# Nanobody design against a metagenomic peptidase

Target, a peptidase from metagenomes (possibly a single domain): MINPTGGNVRRDAHGLGYFGSPREKMENGRIKRYRHRGRDYVCIPGQEVYIPFTAIPIRRKNPCEGYHGVIFRGRGIVGTLFYVQIEDSIINTELKEGDVIGIAEDISKKYEGVIPHVHYQIDKIDPELLISIYRMLRGRI

Starting nanobody binder, numbered sequentially along the chain: EVQLVESGGGVVQPGGSLRLSCVASRITSNTRVMAWYRQTPGNQRDWLATINKDYWKFYADSVKGRFTVSRDNAKNTVYLQMNSLRPEDTALYYCRDFNSQYWGQGTLVTVSS

The predicted pose of the binder on its target:
């Protein structure tokens, strides 16, 4: 799979953009700690965003007010991209790895200290795919 | 090297219209992703609109419904039609070529009575 923006992994005042990086938020006056659920790639607002692997965009999923996203499925994976505007015409159409899925938005306008980025998340993985990957890694010795 | 020249800026009253132009000097025209931004003093550039090679058009929420991006590949030109202008639209306007990541020099728009 490819980098959807070509940018570096996010690093800003709110932490690293890697999956599992520590995060904090205020909830009911208390600090709640959690882990990042995806991978954030730095973007330039208005740039084209590319689908990371051959898949079908199946529906919109908006992360917050004023910002957009898309769920896509293929190759035994269900993935999500946030902070991307899409055309309705791509829904239910197969996109090849590296095809344009949409245009990067500017999430830095919503949250102070956040740099512009696209959030990439894997929601579901076929167990057979995971088993095959694990067997390949163990077989390298 | 691609050079980008913005033009069409000026002084206009609230509710008025302007059309900005961005001319690229060295075009492989039909593969380019072109975008418009604006900047006020002391602030970073704000993305406004993008047009891709397939004439897909995308807009920031702040200008959706008021601004229209378009292109004329035969003239190597991208346009920003700005309608219903407001004082907060006063800024230096830039175009950008994403294929080569070049910026233009900017054209000033002033909206005031």
């Amino acid at each position: 799979m490819i980098n959807p923006t070509g940018g570096n992994v996010r690093r800003d005042a709110h932490g690293l953009g890697y999956f599992g990086s520590p995060r904090e938020k205020m909830e009911n006056g208390r600090i709640k700690r959690y882990r990042h659920r995806g991978r954030d790639y730095v973007c330039i607002p208005g740039q084209e965003v590319y689908i990371p692997f051959t898949a079908i965009p199946i529906r919109r999923k908006n992360p917050c007010e004023g910002y957009h996203g898309v769920i896509f499925r293929g190759r035994g994976i269900v993935g999500t991209l946030f902070y991307v505007q899409i055309e309705d015409s791509i829904i239910n159409t197969e996109l090849k790895e590296g095809d344009v899925i949409g245009i990067a938005e500017d999430i830095s306008k919503k949250y102070e200290g956040v740099i512009p980025h696209v959030h990439y998340q894997i929601d579901k993985i076929d167990p057979e795919l995971l088993i095959s990957i694990y067997r390949m890694l163990r077989g390298r010795i | 090297e691609v050079q980008l020249v913005e033009s069409g800026g000026g002084v206009v009253q609230p509710g008025g219209s302007l059309r900005l132009s961005c001319v690229a000097s060295r075009i492989t025209s039909n593969t380019r992703v072109m975008a418009w931004y604006r900047q006020t003093p002391g602030n970073q550039r704000d993305w406004l609109a993008t047009i891709n090679k397939d004439y897909w058009k995308f807009y920031a929420d702040s200008v959706k419904g008021r601004f229209t991006v378009s292109r004329d590949n035969a003239k190597n030109t991208v346009y920003l039609q700005m309608n219903s202008l407001r004082p907060e639209d006063t800024a230096l306007y830039y175009c950008r070529d994403f294929n080569s990541q070049y910026w233009g020099q900017g054209t000033l728009v002033t909206v005031s009575s």

All structures and binding effects described here are predicted by computer rather than measured.

## The CDR3 and CDR2 loops

Step 1. What does asparagine do in place of the binder's Phe98, in CDR3?

Prediction: It is expected to help, and this design becomes the current lead. Phe98 rests against target Ile44, Gly46 and Gln47, whereas Asn98 only grazes target Glu48. A small polar group may suit this partly polar patch, but the contacts alone do not explain the gain.

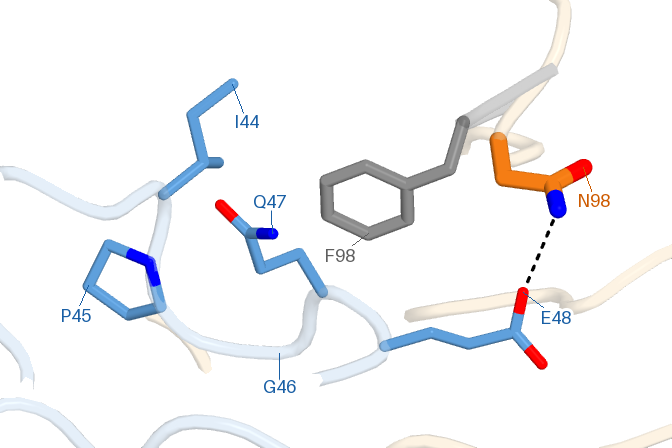
Asparagine in place of Phe98 near target Ile44 to Glu48, with the old side chain gray, the new one orange and the target's residues blue. Here and below, any dashes link polar atoms that lie close in one sampled model; the description keeps to bonds found in a majority of the models.

Step 2. How does threonine fare in place of the binder's Asp54, in CDR2?

Prediction: Predicted affinity is lower, so Asp54 stays. Neither residue makes lasting contact with the target. Elsewhere, binder Trp47 gains packing against target Ile103 and binder Asp46 loses packing against target Lys109, so any effect is probably indirect.

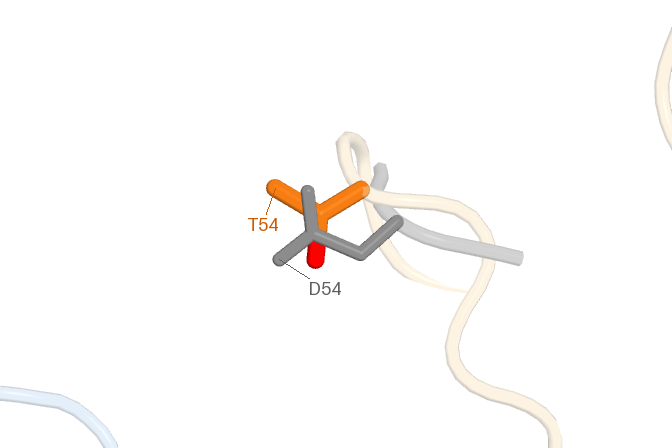
Threonine in place of Asp54, with no target residue near enough to draw.

Step 3. What if the binder's CDR2 takes glutamine in place of Thr50, arginine in place of Trp56 and glutamine in place of Lys57?

Prediction: The combination is strongly disfavored by the calculation and is dropped. In the current lead, Thr50 hydrogen-bonds to the backbone of target Gly46 and leans on target Ile103. Trp56 covers target Glu87 and Ile90, while Lys57 just brushes that glutamate. The variant cannot be placed reliably, and no single substitution can be blamed.

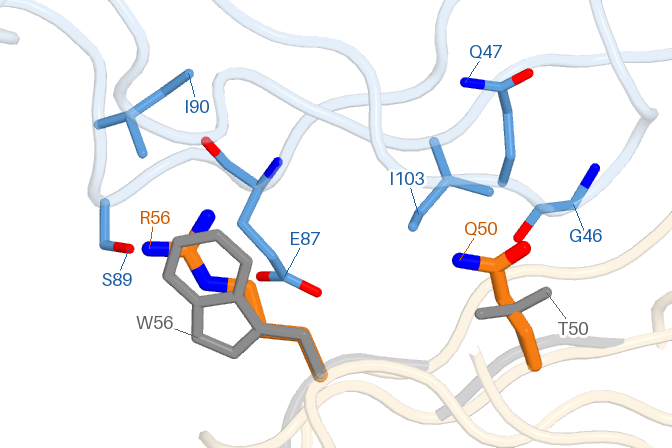
Glutamine in place of Thr50 and arginine in place of Trp56, overlaid on the earlier pose near target Gly46, Glu87, Ile90 and Ile103.

Step 4. What follows from isoleucine in place of the binder's Arg96, in CDR3?

Prediction: This is expected to hurt greatly, and Arg96 is kept. The arginine hardly reaches target Ile44, yet without it no dependable binding arrangement emerges. So faint a contact does not account for the loss; the residue might instead support the binder's own loop.

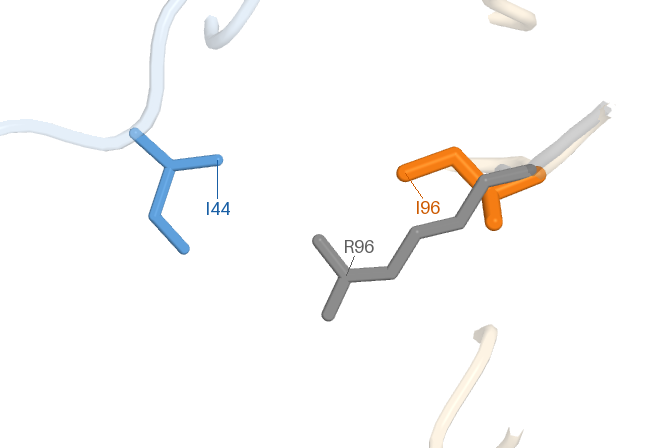
Isoleucine in place of Arg96, overlaid on the earlier pose beside target Ile44.

## The CDR2 surface facing target Ile103

Step 5. What is the effect of glutamate in place of the binder's Phe58?

Prediction: The variant is expected to be a much weaker binder and is set aside. Phe58 lies across target Gln85, Ile86, Glu87 and Ile103; with glutamate, the binder's position becomes uncertain. A negative charge plausibly sits badly between hydrophobic isoleucines and another glutamate.

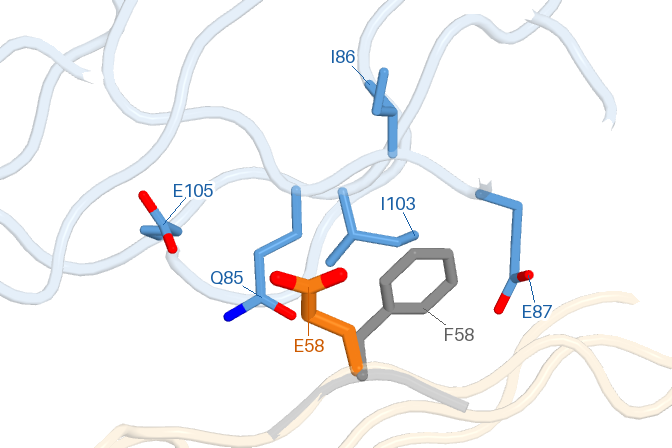
Glutamate in place of Phe58, overlaid on the earlier pose near target Gln85, Ile86, Glu87 and Ile103.

Step 6. How does the binder fare with tyrosine in place of Trp56, leucine in place of Phe58 and leucine in place of Asn98?

Prediction: Predicted affinity is far lower, and the current lead stands. Both aromatic residues that meet target Glu87 change, along with the light touch on target Glu48. No trustworthy complex results, and the three effects cannot be separated.

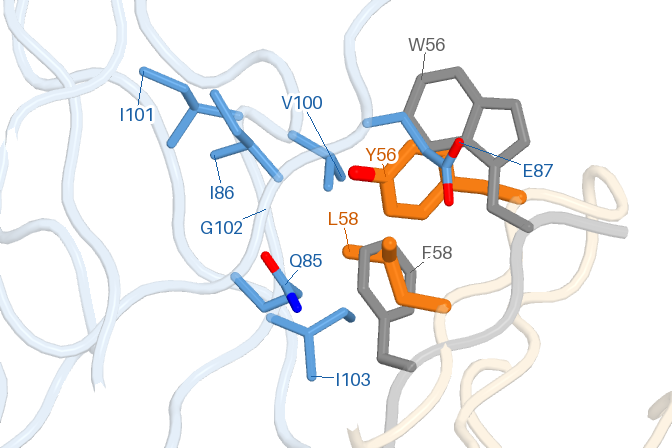
Leucine in place of Phe58 and tyrosine in place of Trp56, near target Gln85, Ile86, Glu87 and Ile103.

Step 7. What about methionine in place of the binder's Thr50?

Prediction: The calculation strongly disfavors it, so threonine remains. Methionine is longer and lacks a hydroxyl to bond with the backbone of target Gly46. The binder's placement becomes unreliable, suggesting that hydrophobic character near target Ile103 is not enough.

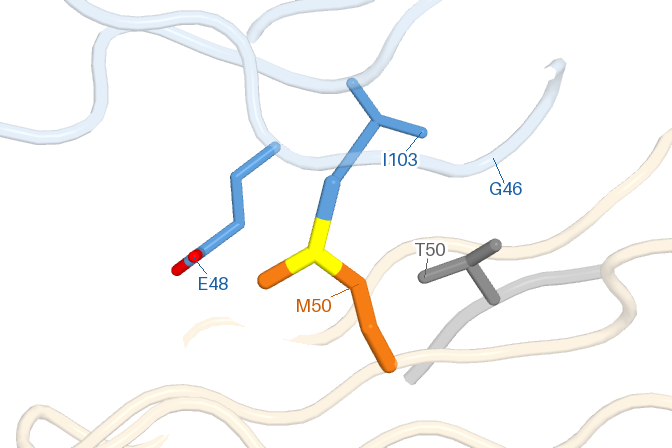
Methionine in place of Thr50, near target Gly46, Glu48 and Ile103.

Step 8. And aspartate in place of the binder's Thr50?

Prediction: Aspartate is expected to hurt severely and is discarded. It too yields no dependable complex. Though short, it puts a charge beside target Ile103 and cannot donate a side-chain hydrogen bond. Both single substitutions suggest that this site needs threonine's compact pairing of hydroxyl and methyl.

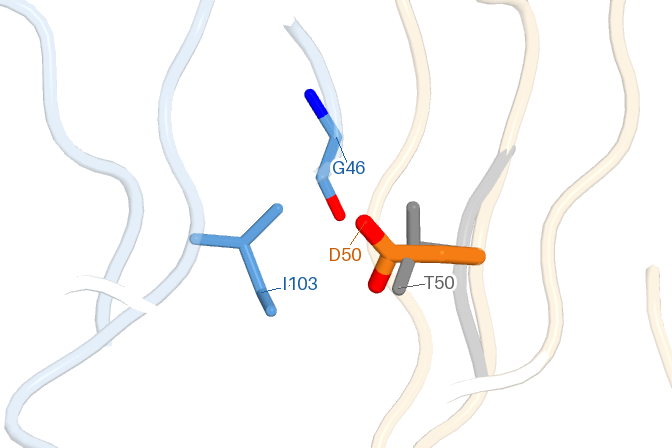
Aspartate in place of Thr50, overlaid on the earlier pose beside target Gly46 and Ile103.

## CDR1 and its CDR2 neighbors

Step 9. What happens with glutamine in place of the binder's Val33, in CDR1?

Prediction: Predicted affinity is much lower, and the current lead is unchanged. Valine simply rests on target Glu48. Glutamine hydrogen-bonds to the backbone of target Gly46 and Glu48 and presses against Gln47 and Glu48. Binder Trp47 and Arg96 also gain packing. These added contacts leave the loss unexplained, although fitting in a longer side chain may carry a cost.

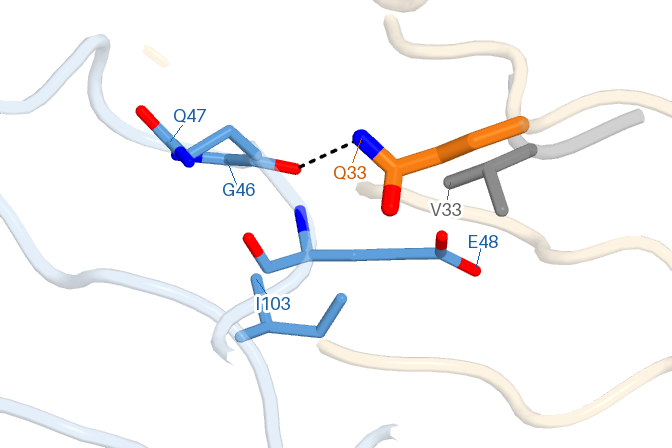
Glutamine in place of Val33, near target Gly46, Gln47, Glu48 and Ile103.

Step 10. What if the binder combines glutamine in place of Val33, leucine in place of Trp56 and phenylalanine in place of Tyr59?

Prediction: A weaker binder is expected, so none of these is retained. Gln33 bonds to the backbone of target Glu48, Leu56 loses tryptophan's contacts, and Phe59 preserves the backbone hydrogen bond to target Gln85. The binder also shifts: its Gln44 and Arg45 now meet target Lys109, while its Asp46, Trp47 and Phe58 lose packing on target Lys109, Pro45 and Gln85, respectively. The cause cannot be assigned to one substitution.

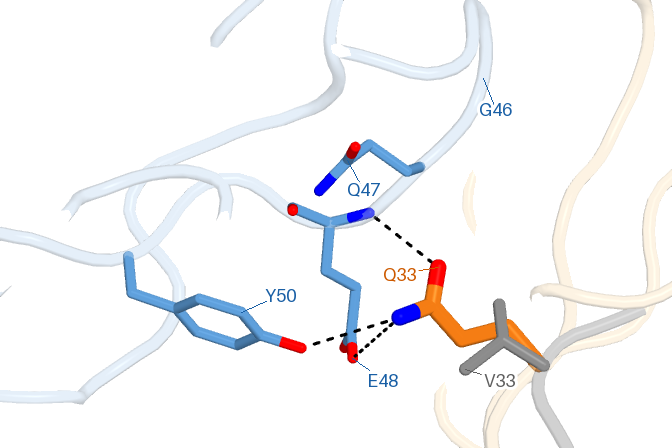
Glutamine in place of Val33, with the old binder overlaid on the new pose, near target Gly46, Gln47, Glu48 and Tyr50.

Step 11. How does histidine do in place of the binder's Phe58?

Prediction: It is heavily disfavored by the calculation and goes no further. Histidine keeps a ring but is more polar, perhaps a poor match for target Ile86 and Ile103. With no reliable placement, its contacts are unknown.

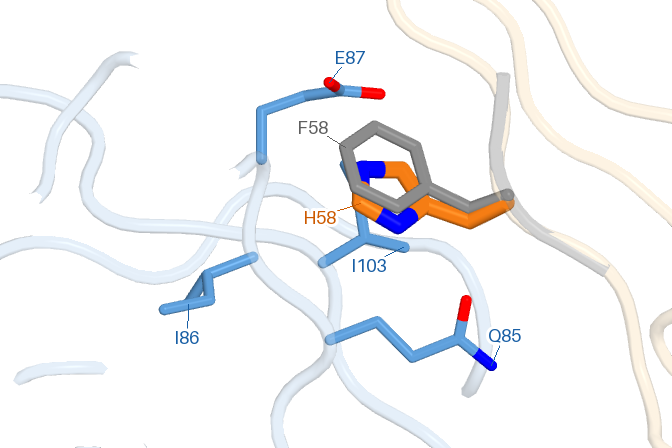
Histidine in place of Phe58, overlaid on the earlier pose near target Gln85, Ile86, Glu87 and Ile103.

Step 12. What comes of giving the binder arginine in place of Trp56, asparagine in place of Phe58 and histidine in place of Tyr59?

Prediction: Together they are expected to hurt badly, and the current lead holds. Three aromatic residues along target Gln85 to Glu87 become more polar at once, and the complex is no longer modelled with confidence. Lost hydrophobic packing is one possible reason.

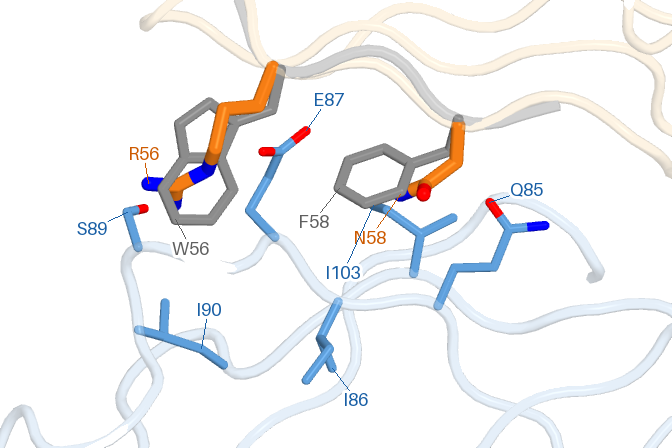
Asparagine in place of Phe58 and arginine in place of Trp56, overlaid on the earlier pose near target Gln85, Glu87, Ile90 and Ile103.

Step 13. How does the binder respond to serine in place of Val33, threonine in place of Asn52 and phenylalanine in place of Trp56?

Prediction: Predicted affinity is higher, and all three enter the current lead. Ser33 keeps valine's packing on target Glu48 and adds a hydrogen bond to it. Thr52 skims target Ile103, where Asn52 has no stable contact in the preceding lead. Phe56 keeps target Glu87 but lets go of Ile90. Binder Trp47 and Arg96 gain packing, and binder Asn98 bonds to the backbone of target Glu48. A hydroxyl suits a glutamate, but the credit belongs to the set.

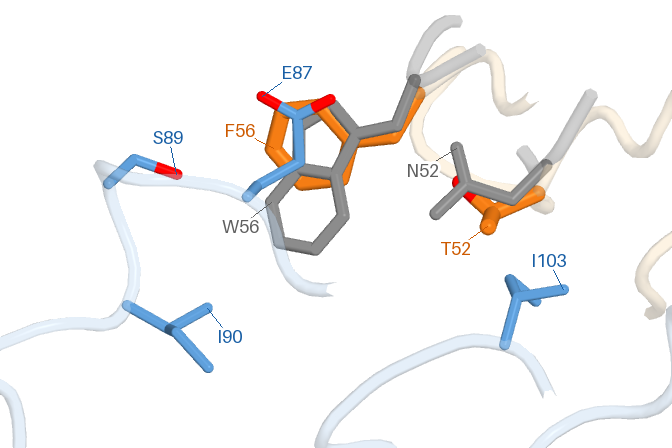
Phenylalanine in place of Trp56 and threonine in place of Asn52, near target Glu87, Ser89, Ile90 and Ile103.

## Binder position 58

Step 14. With Phe56 now present, what does serine do in place of the binder's Phe58?

Prediction: Little change in affinity is expected, and Phe58 stays. Serine retains contact with target Gln85 and Ile103 but gives up Ile86 and Glu87. The neighbors appear to compensate: binder Phe56 extends onto target Gln85 and Ile86, and binder Thr52 settles against target Ile103.

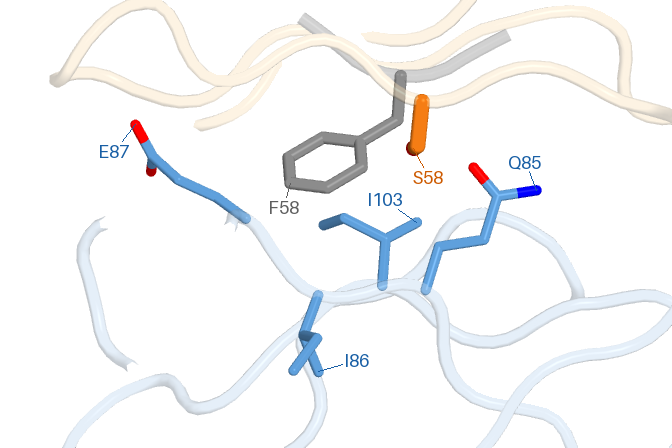
Serine in place of Phe58, near target Gln85, Ile86, Glu87 and Ile103.

Step 15. And alanine in place of the binder's Phe58?

Prediction: Alanine is favored by the calculation and joins the current lead. It touches target Gln85 and Ile103, and binder Phe56 and Thr52 make the same gains as with serine, though binder Arg96 loses packing on target Ile44. A small residue probably leaves room for Phe56, and a methyl may suit the target isoleucine better than a hydroxyl does.

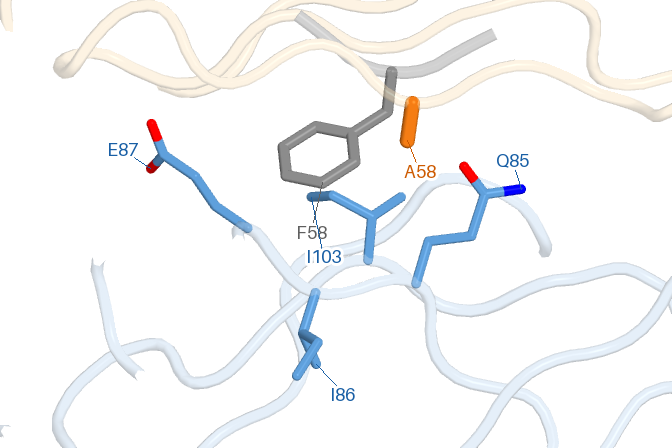
Alanine in place of Phe58, near target Gln85, Ile86, Glu87 and Ile103.

## What the target wants

The best design carries Ser33, Thr52, Phe56, Ala58 and Asn98. Its interface is modelled with confidence, and it is expected to be a far stronger binder than the starting nanobody.

Final sequence: EVQLVESGGGVVQPGGSLRLSCVASRITSNTRSMAWYRQTPGNQRDWLATITKDYFKAYADSVKGRFTVSRDNAKNTVYLQMNSLRPEDTALYYCRDNNSQYWGQGTLVTVSS

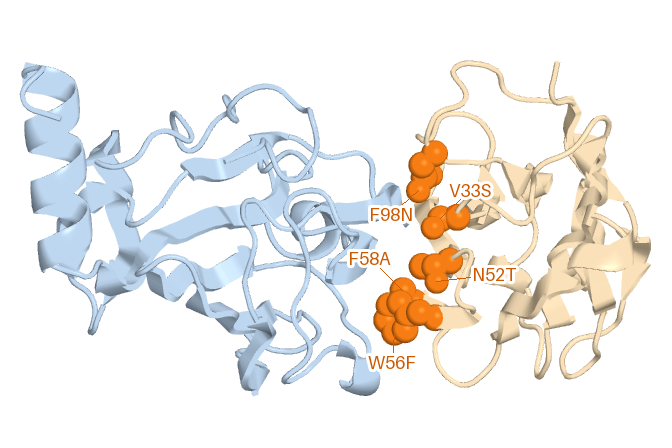
The final complex, with the target pale blue, the binder pale orange and side chains that differ from the start as orange spheres.

The predictions favor a binder that surrounds target Ile103 with uncharged side chains, here Trp47, Thr50, Thr52 and Ala58. Along target Gln85 to Glu87, they favor aromatic Phe56 beside a small, nonpolar residue at 58, with binder Tyr59 supplying a backbone hydrogen bond.

Target Pro45 to Glu48 takes hydrogen bonds: binder Tyr37 to the Pro45 backbone, binder Thr50 and Asn98 to the Gly46 backbone, and binder Ser33 to Glu48. Binder Asp46 adds a salt bridge to target Lys109, though it, Tyr37 and Trp47 are never varied.

On the binder, the predictions argue against methionine or aspartate at 50, glutamine at 33, and glutamate or histidine at 58, the latter two tested only beside Trp56. They also favor keeping Arg96 over isoleucine and Asp54 over threonine, even though these residues have little or no contact with the target.